User: The target is an AimR family lysis-lysogeny pheromone receptor from the Bacillus subtilis group: MKESCFDARSHLKQIIESKEEKQKEIADKIGISASHLSKFLNGKEISFWMILEITRYLDRENEIKIMKQFCKEATKKNIKSAFEYAHLKKTQQ

The starting minibinder is: SSSPEKKELEEELEQLIIILFVLYRVIIQLLDYAEEAIKKPKEEEEEEEEEEEEITNFLFRTLYRLFYIVHKITKKVEKLIQKIKSNS

Modelled complex:
């Protein structure tokens, strides 16, 4: 299964919205500002680091899945870079 | 042959690509270990549980640092590829 950062954000948003705690209390528990949490919930913050930081405190099991997903995508990108490098060397000769 | 400047950039690019592949293998191995560590049930012995949590926290901190390093190297690879293409 392939999940993007956007999918992980949607899952975490659902978890946070299902809690009875106030958004400020949730932000304090996570260790981020209420403004940062609000930006995440409104779709204005989608960075990999913010998703991981939130997942760390709310959904530890998914943190590993998210890291594996990013590692898989990064590997695909690095393979593409290797092909570009090989092409660049070939055109020199 | 290429210019000395372009050749230097290409050598750096090759080295960074290799380093990224090595880092990905290390990260995957650590993730597999972390997955097993998380699956362990809570132990009744408080002292052993505290040590297990400290090891787990160290492991995730290491993973975060490795991802940061990977991010930095990936950005440099992107820049090197563009720089080499513009010099061709």

Where do they meet?

Advisor: Two binder helices lie across a mostly helical site, running from target Phe48 and Trp49 past Lys68 and Asn78 to Tyr85 and Gln92. All structures and outcomes here are computed, not measured.

User: Each trial alters the baseline, the best binder so far. True or false: phenylalanine 21 to aspartate with tyrosine 64 to alanine costs binding.

Advisor: True, predicted binding falls sharply. Binder residue 21 leaves target Asn78 and Ile79, residue 64 loses its hydrogen bond to target Glu63, and the binder shifts.

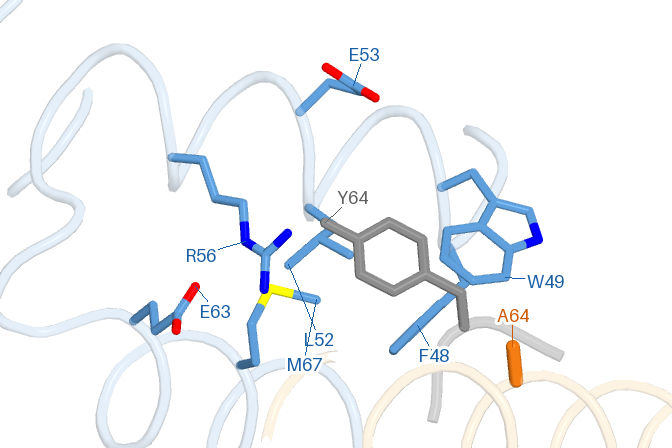
Tyrosine 64 to alanine, old side chain gray and new orange, with target Trp49, Leu52 and Glu63 in blue. Here and below, any dashes link polar atoms that lie close in one sampled model; the text counts only contacts that most of the models share.

User: Any penalty from phenylalanine 21 to lysine with aspartate 32 to glutamate?

Advisor: Yes, a large predicted one. No reliable complex emerges; lysine may suit the greasy target Ile79 poorly.

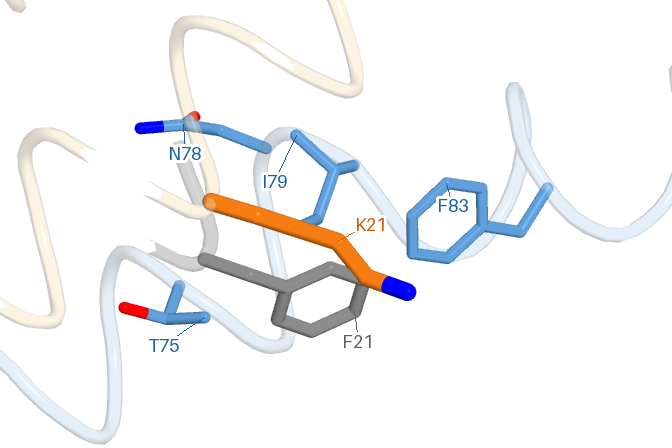
Phenylalanine 21 to lysine, with target Asn78 and Ile79.

User: My colleague thinks phenylalanine 21 to tyrosine with phenylalanine 60 to arginine weakens binding. Does it?

Advisor: Yes, greatly, in the prediction. Placement becomes uncertain, but the old ring at 60 touches target Arg60, which might repel another arginine.

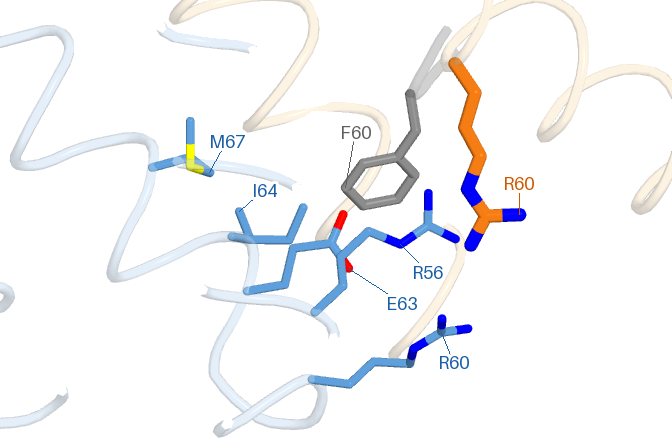
Phenylalanine 60 to arginine, with target Arg56, Arg60 and Ile64.

User: True or false: isoleucine 17 to leucine with tyrosine 24 to asparagine loses binding.

Advisor: False; predicted binding holds, and the baseline stays. Leucine preserves the contacts with target Asn78, Ser81 and Ala82. Asparagine keeps only target Cys71, though a new salt bridge from binder Glu14 to target Lys89 may compensate.

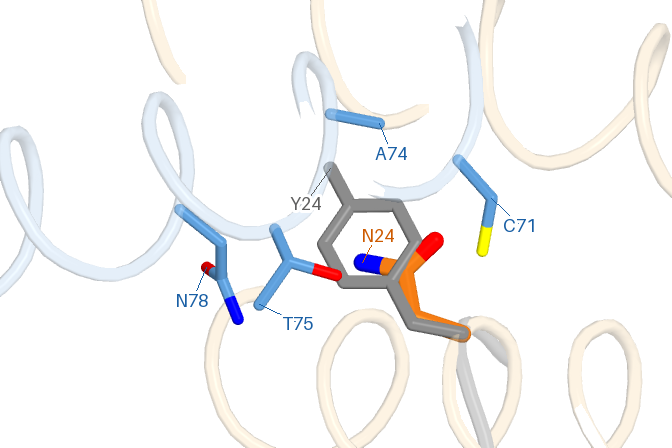
Tyrosine 24 to asparagine, with target Cys71 and Ala74.

User: Is there a cost to leucine 20 to tyrosine with glutamate 78 to serine?

Advisor: Yes, a heavy computed cost, with no dependable arrangement. Tyrosine may crowd target Asn78, and serine cannot keep the salt bridge to target Lys77.

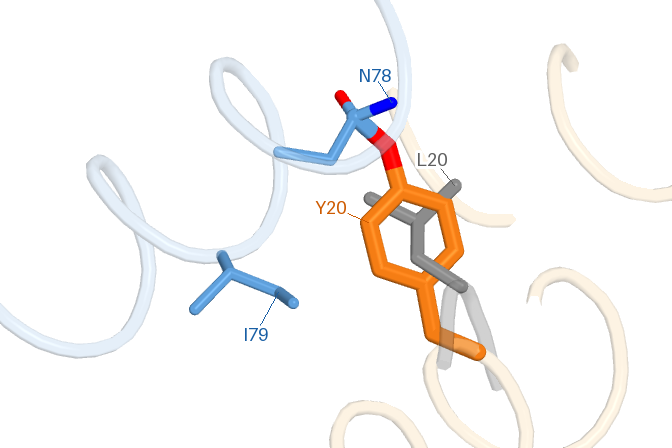
Leucine 20 to tyrosine, with target Asn78 and Ile79.

User: Is glutamate 10 to isoleucine with leucine 31 to phenylalanine weaker, as my colleague suspects?

Advisor: Yes, it is predicted to be far weaker. The binder has no clear placement; perhaps the ring overfills leucine's space among target Ile64, Met67 and Lys68.

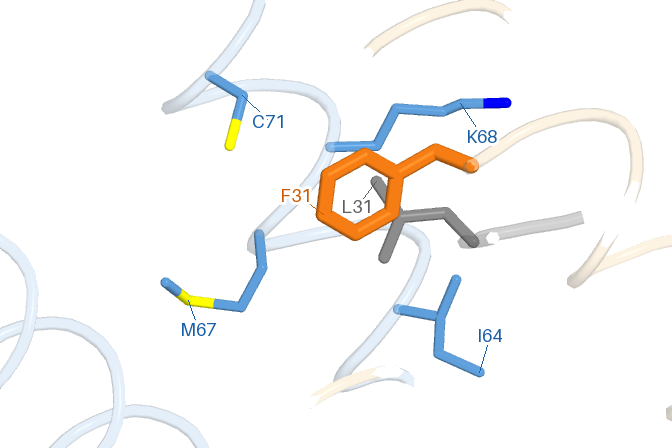
Leucine 31 to phenylalanine, with target Ile64, Met67 and Lys68.

User: True or false: isoleucine 27 to leucine with valine 77 to isoleucine sacrifices binding.

Advisor: True, modelled binding drops. Binder Leu27 still meets target Cys71, and binder Ile77 finds no lasting partner. Contacts with target Leu88 and Gln92 vanish, but they also do in the harmless fourth trial, so the cause is unclear.

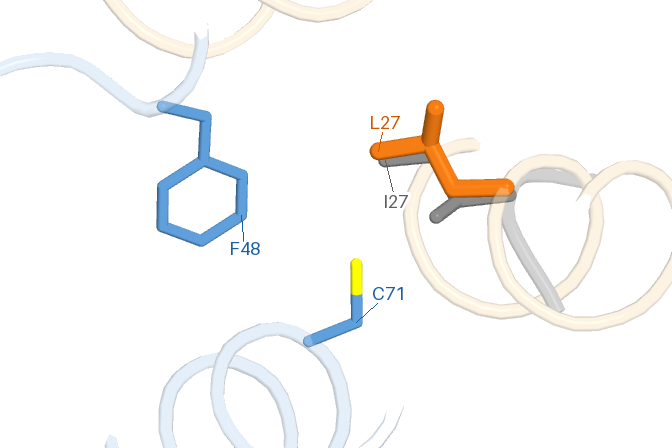
Isoleucine 27 to leucine, with target Phe48 and Cys71.

User: Any penalty from leucine 20 to asparagine with phenylalanine 21 to alanine?

Advisor: Yes, a penalty is predicted. Both new side chains only graze target Asn78, and the contact with target Ile79 goes, suggesting this patch needs nonpolar bulk.

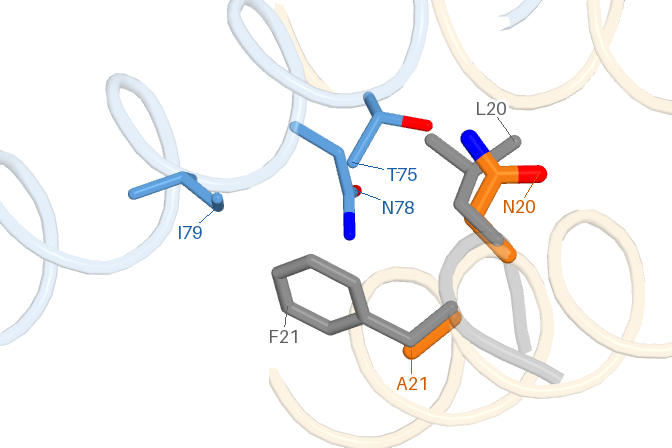
Leucine 20 to asparagine and phenylalanine 21 to alanine, with target Asn78 and Ile79.

User: My colleague expects poorer binding from glutamate 10 to leucine with leucine 63 to aspartate. Do you?

Advisor: No, predicted binding strengthens, making this the baseline. Binder Leu10 trades a hydrogen bond to target Gln92 for packing against target Tyr85, Leu88, Lys89 and Gln92. That probably outweighs binder residue 63 losing target Met67.

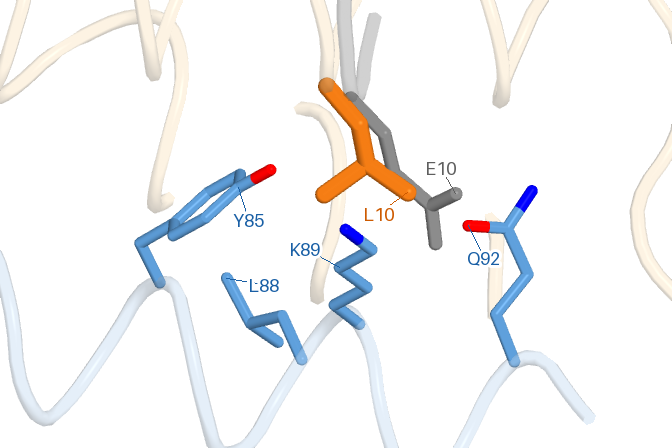
Glutamate 10 to leucine, with target Tyr85, Leu88, Lys89 and Gln92.

User: True or false: lysine 7 to glutamate with isoleucine 81 to leucine costs binding.

Advisor: False; it gains predicted binding, and both swaps carry forward. Binder Glu7 brushes target Gln92, while binder residue 81 moves from target Glu84 to Ser81. The first helix also adds packing, so neither swap earns sole credit.

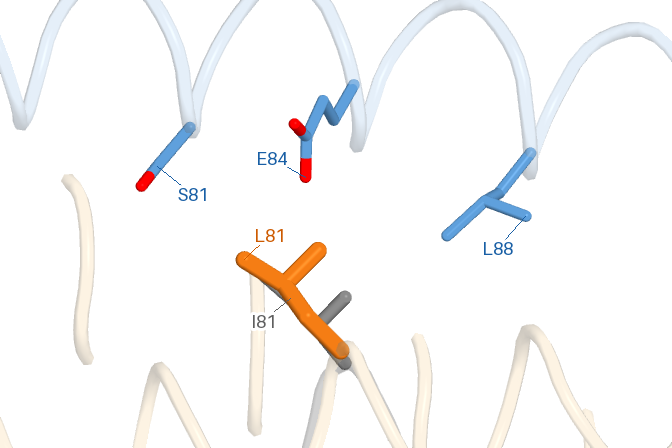
Isoleucine 81 to leucine, with target Ser81 and Glu84.

User: Does glutamate 35 to aspartate with lysine 85 to leucine carry a penalty?

Advisor: Yes, a steep one in the prediction. Salt bridges to target Lys68 and Glu84 disappear: aspartate is presumably too short, and leucine has no charge.

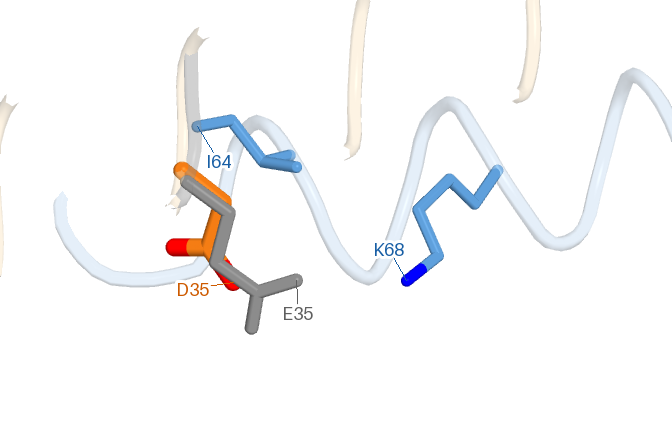
Glutamate 35 to aspartate, with target Ile64 and Lys68.

User: Does phenylalanine 21 to alanine with tyrosine 24 to phenylalanine weaken binding, as my colleague believes?

Advisor: Yes, computed binding declines. Alanine gives up the ring's packing around target Ile79, and binder Phe24 keeps only target Phe48 and Ala74, probably leaving the site's middle poorly covered.

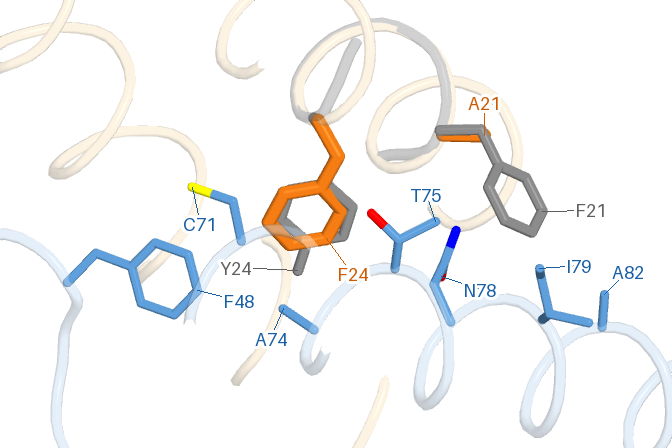
Phenylalanine 21 to alanine and tyrosine 24 to phenylalanine, with target Phe48, Ala74 and Ile79.

User: True or false: leucine 20 to glutamine with isoleucine 28 to aspartate loses binding.

Advisor: True, the predicted loss is large. Glutamine adds a hydrogen bond to target Asn78, but aspartate scarcely reaches target Lys68 and Cys71, and neighbouring contacts loosen. The new bond apparently cannot make up for that.

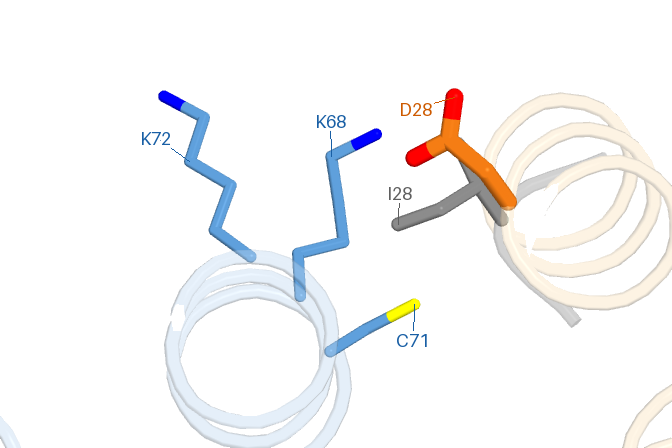
Isoleucine 28 to aspartate, with target Lys68 and Cys71.

User: Any cost from leucine 20 to glutamate with glutamate 35 to arginine?

Advisor: Yes, a severe one is expected. The complex is too uncertain to read, though arginine plausibly turns attraction to target Lys68 into repulsion.

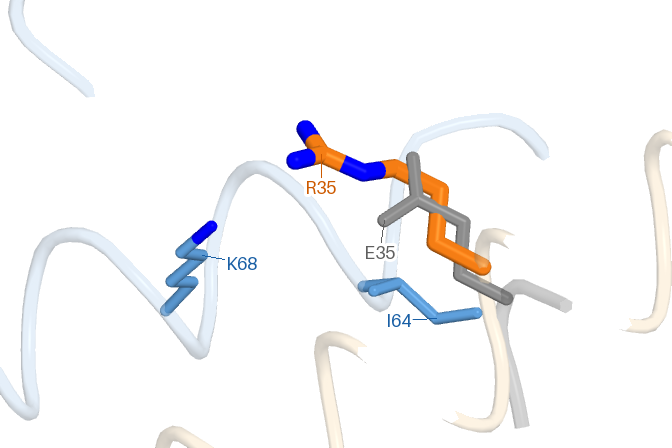
Glutamate 35 to arginine, with target Ile64 and Lys68.

User: My colleague says phenylalanine 21 to leucine with valine 77 to asparagine binds more poorly. Your view?

Advisor: Far more poorly, by prediction, and without a trustworthy placement. Leucine may not match the ring's fit against target Thr75 and Ile79, and asparagine could unsettle the binder's second helix.

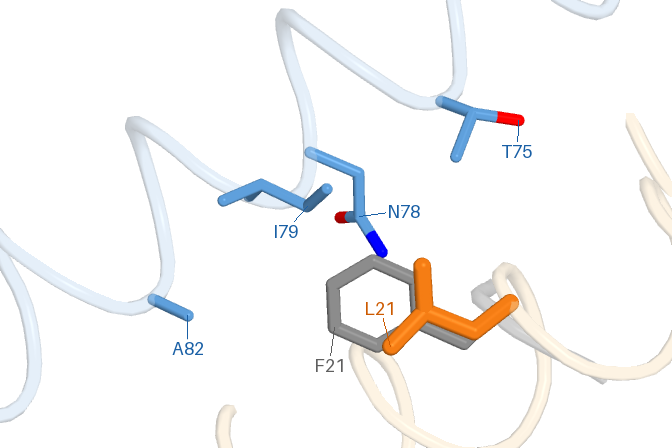
Phenylalanine 21 to leucine, with target Thr75, Asn78 and Ile79.

User: True or false: serine 2 to lysine with lysine 85 to arginine reduces binding.

Advisor: False; modelled binding is comparable, and the baseline stands. Arginine preserves the salt bridge to target Glu84, and binder residue 2 still just skims target Gln92.

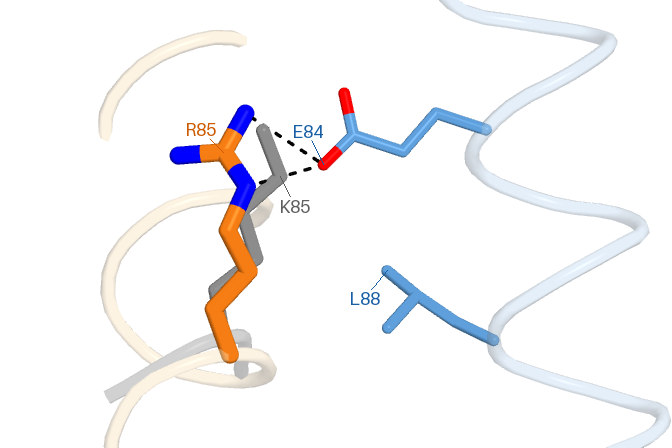
Lysine 85 to arginine, with target Glu84 and Leu88.

User: Any penalty from aspartate 63 to leucine with glutamate 78 to arginine?

Advisor: None; it is a predicted bonus and becomes the baseline. Neither new side chain holds a steady target contact, but a negative charge near target Glu45 is gone, which may ease repulsion. Binder Phe60 and Tyr64 also gain packing against target Leu52 and Trp49, respectively.

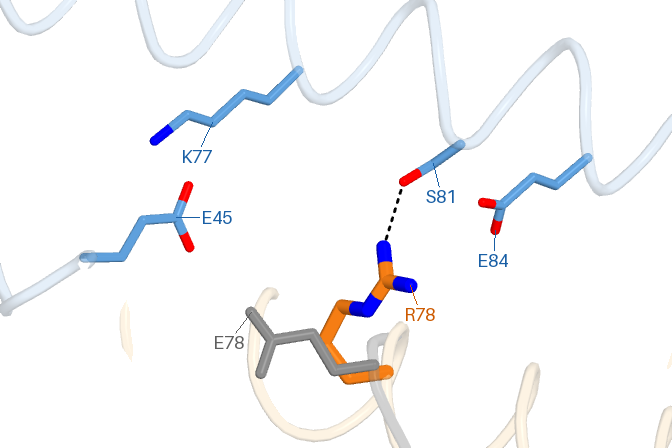
Glutamate 78 to arginine, with target Glu45 and Lys77.

User: Is leucine 10 to valine with leucine 13 to phenylalanine weaker, as my colleague thinks?

Advisor: Yes, predicted binding weakens. The shorter valine loses target Gln92. Phenylalanine reaches target Ser81, possibly displacing binder Ile17, which loses its packing on target Ser81, Ala82 and Tyr85.

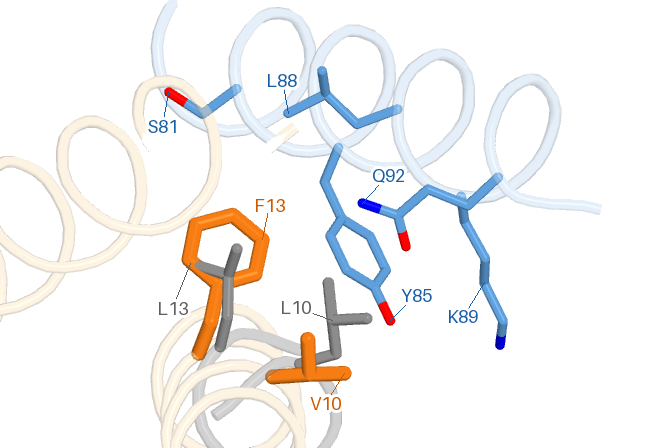
Leucine 10 to valine and leucine 13 to phenylalanine, with target Ser81, Tyr85 and Gln92.

User: Which design is best overall?

Advisor: The one carrying Glu7, Leu10, Arg78 and Leu81, with Leu63 restored, is predicted to bind far better than the start: SSSPEKEELLEELEQLIIILFVLYRVIIQLLDYAEEAIKKPKEEEEEEEEEEEEITNFLFRTLYRLFYIVHKITKKVRKLLQKIKSNS

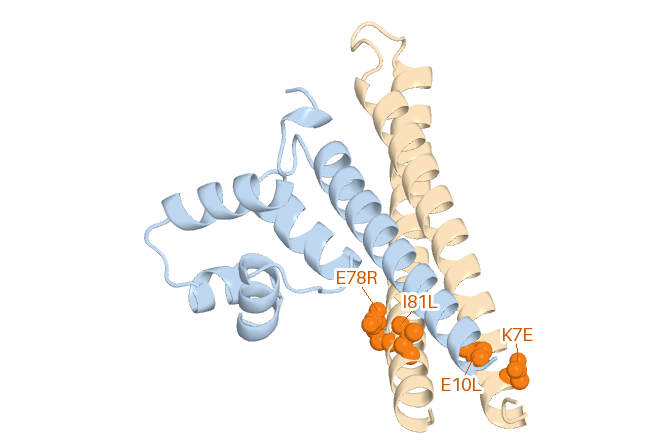
The final complex, target pale blue and binder pale orange, with side chains changed from the start as orange spheres.

User: What does this target want from a binder?

Advisor: The predictions favor a long nonpolar face. Binder Leu10, Leu13 and Ile17 gather around target Tyr85; binder Leu20 and Phe21 cover target Asn78; binder Ile28 and Leu31 line the stretch from target Ile64 to Cys71. On the second helix, binder rings at 60, 64 and 67 cover the patch around target Trp49 and Leu52.

They also favor matched charges: binder Asp32 and Glu35 for target Lys68, lysine or arginine at binder 85 for target Glu84, and probably no acid at binder 78.

They discourage replacing binder Leu20, Phe21 or Glu35, or putting charge at 28 or 60, whereas binder Tyr24 can give way despite its broad contacts. Every swap comes paired with another, so these preferences for single positions remain inferences.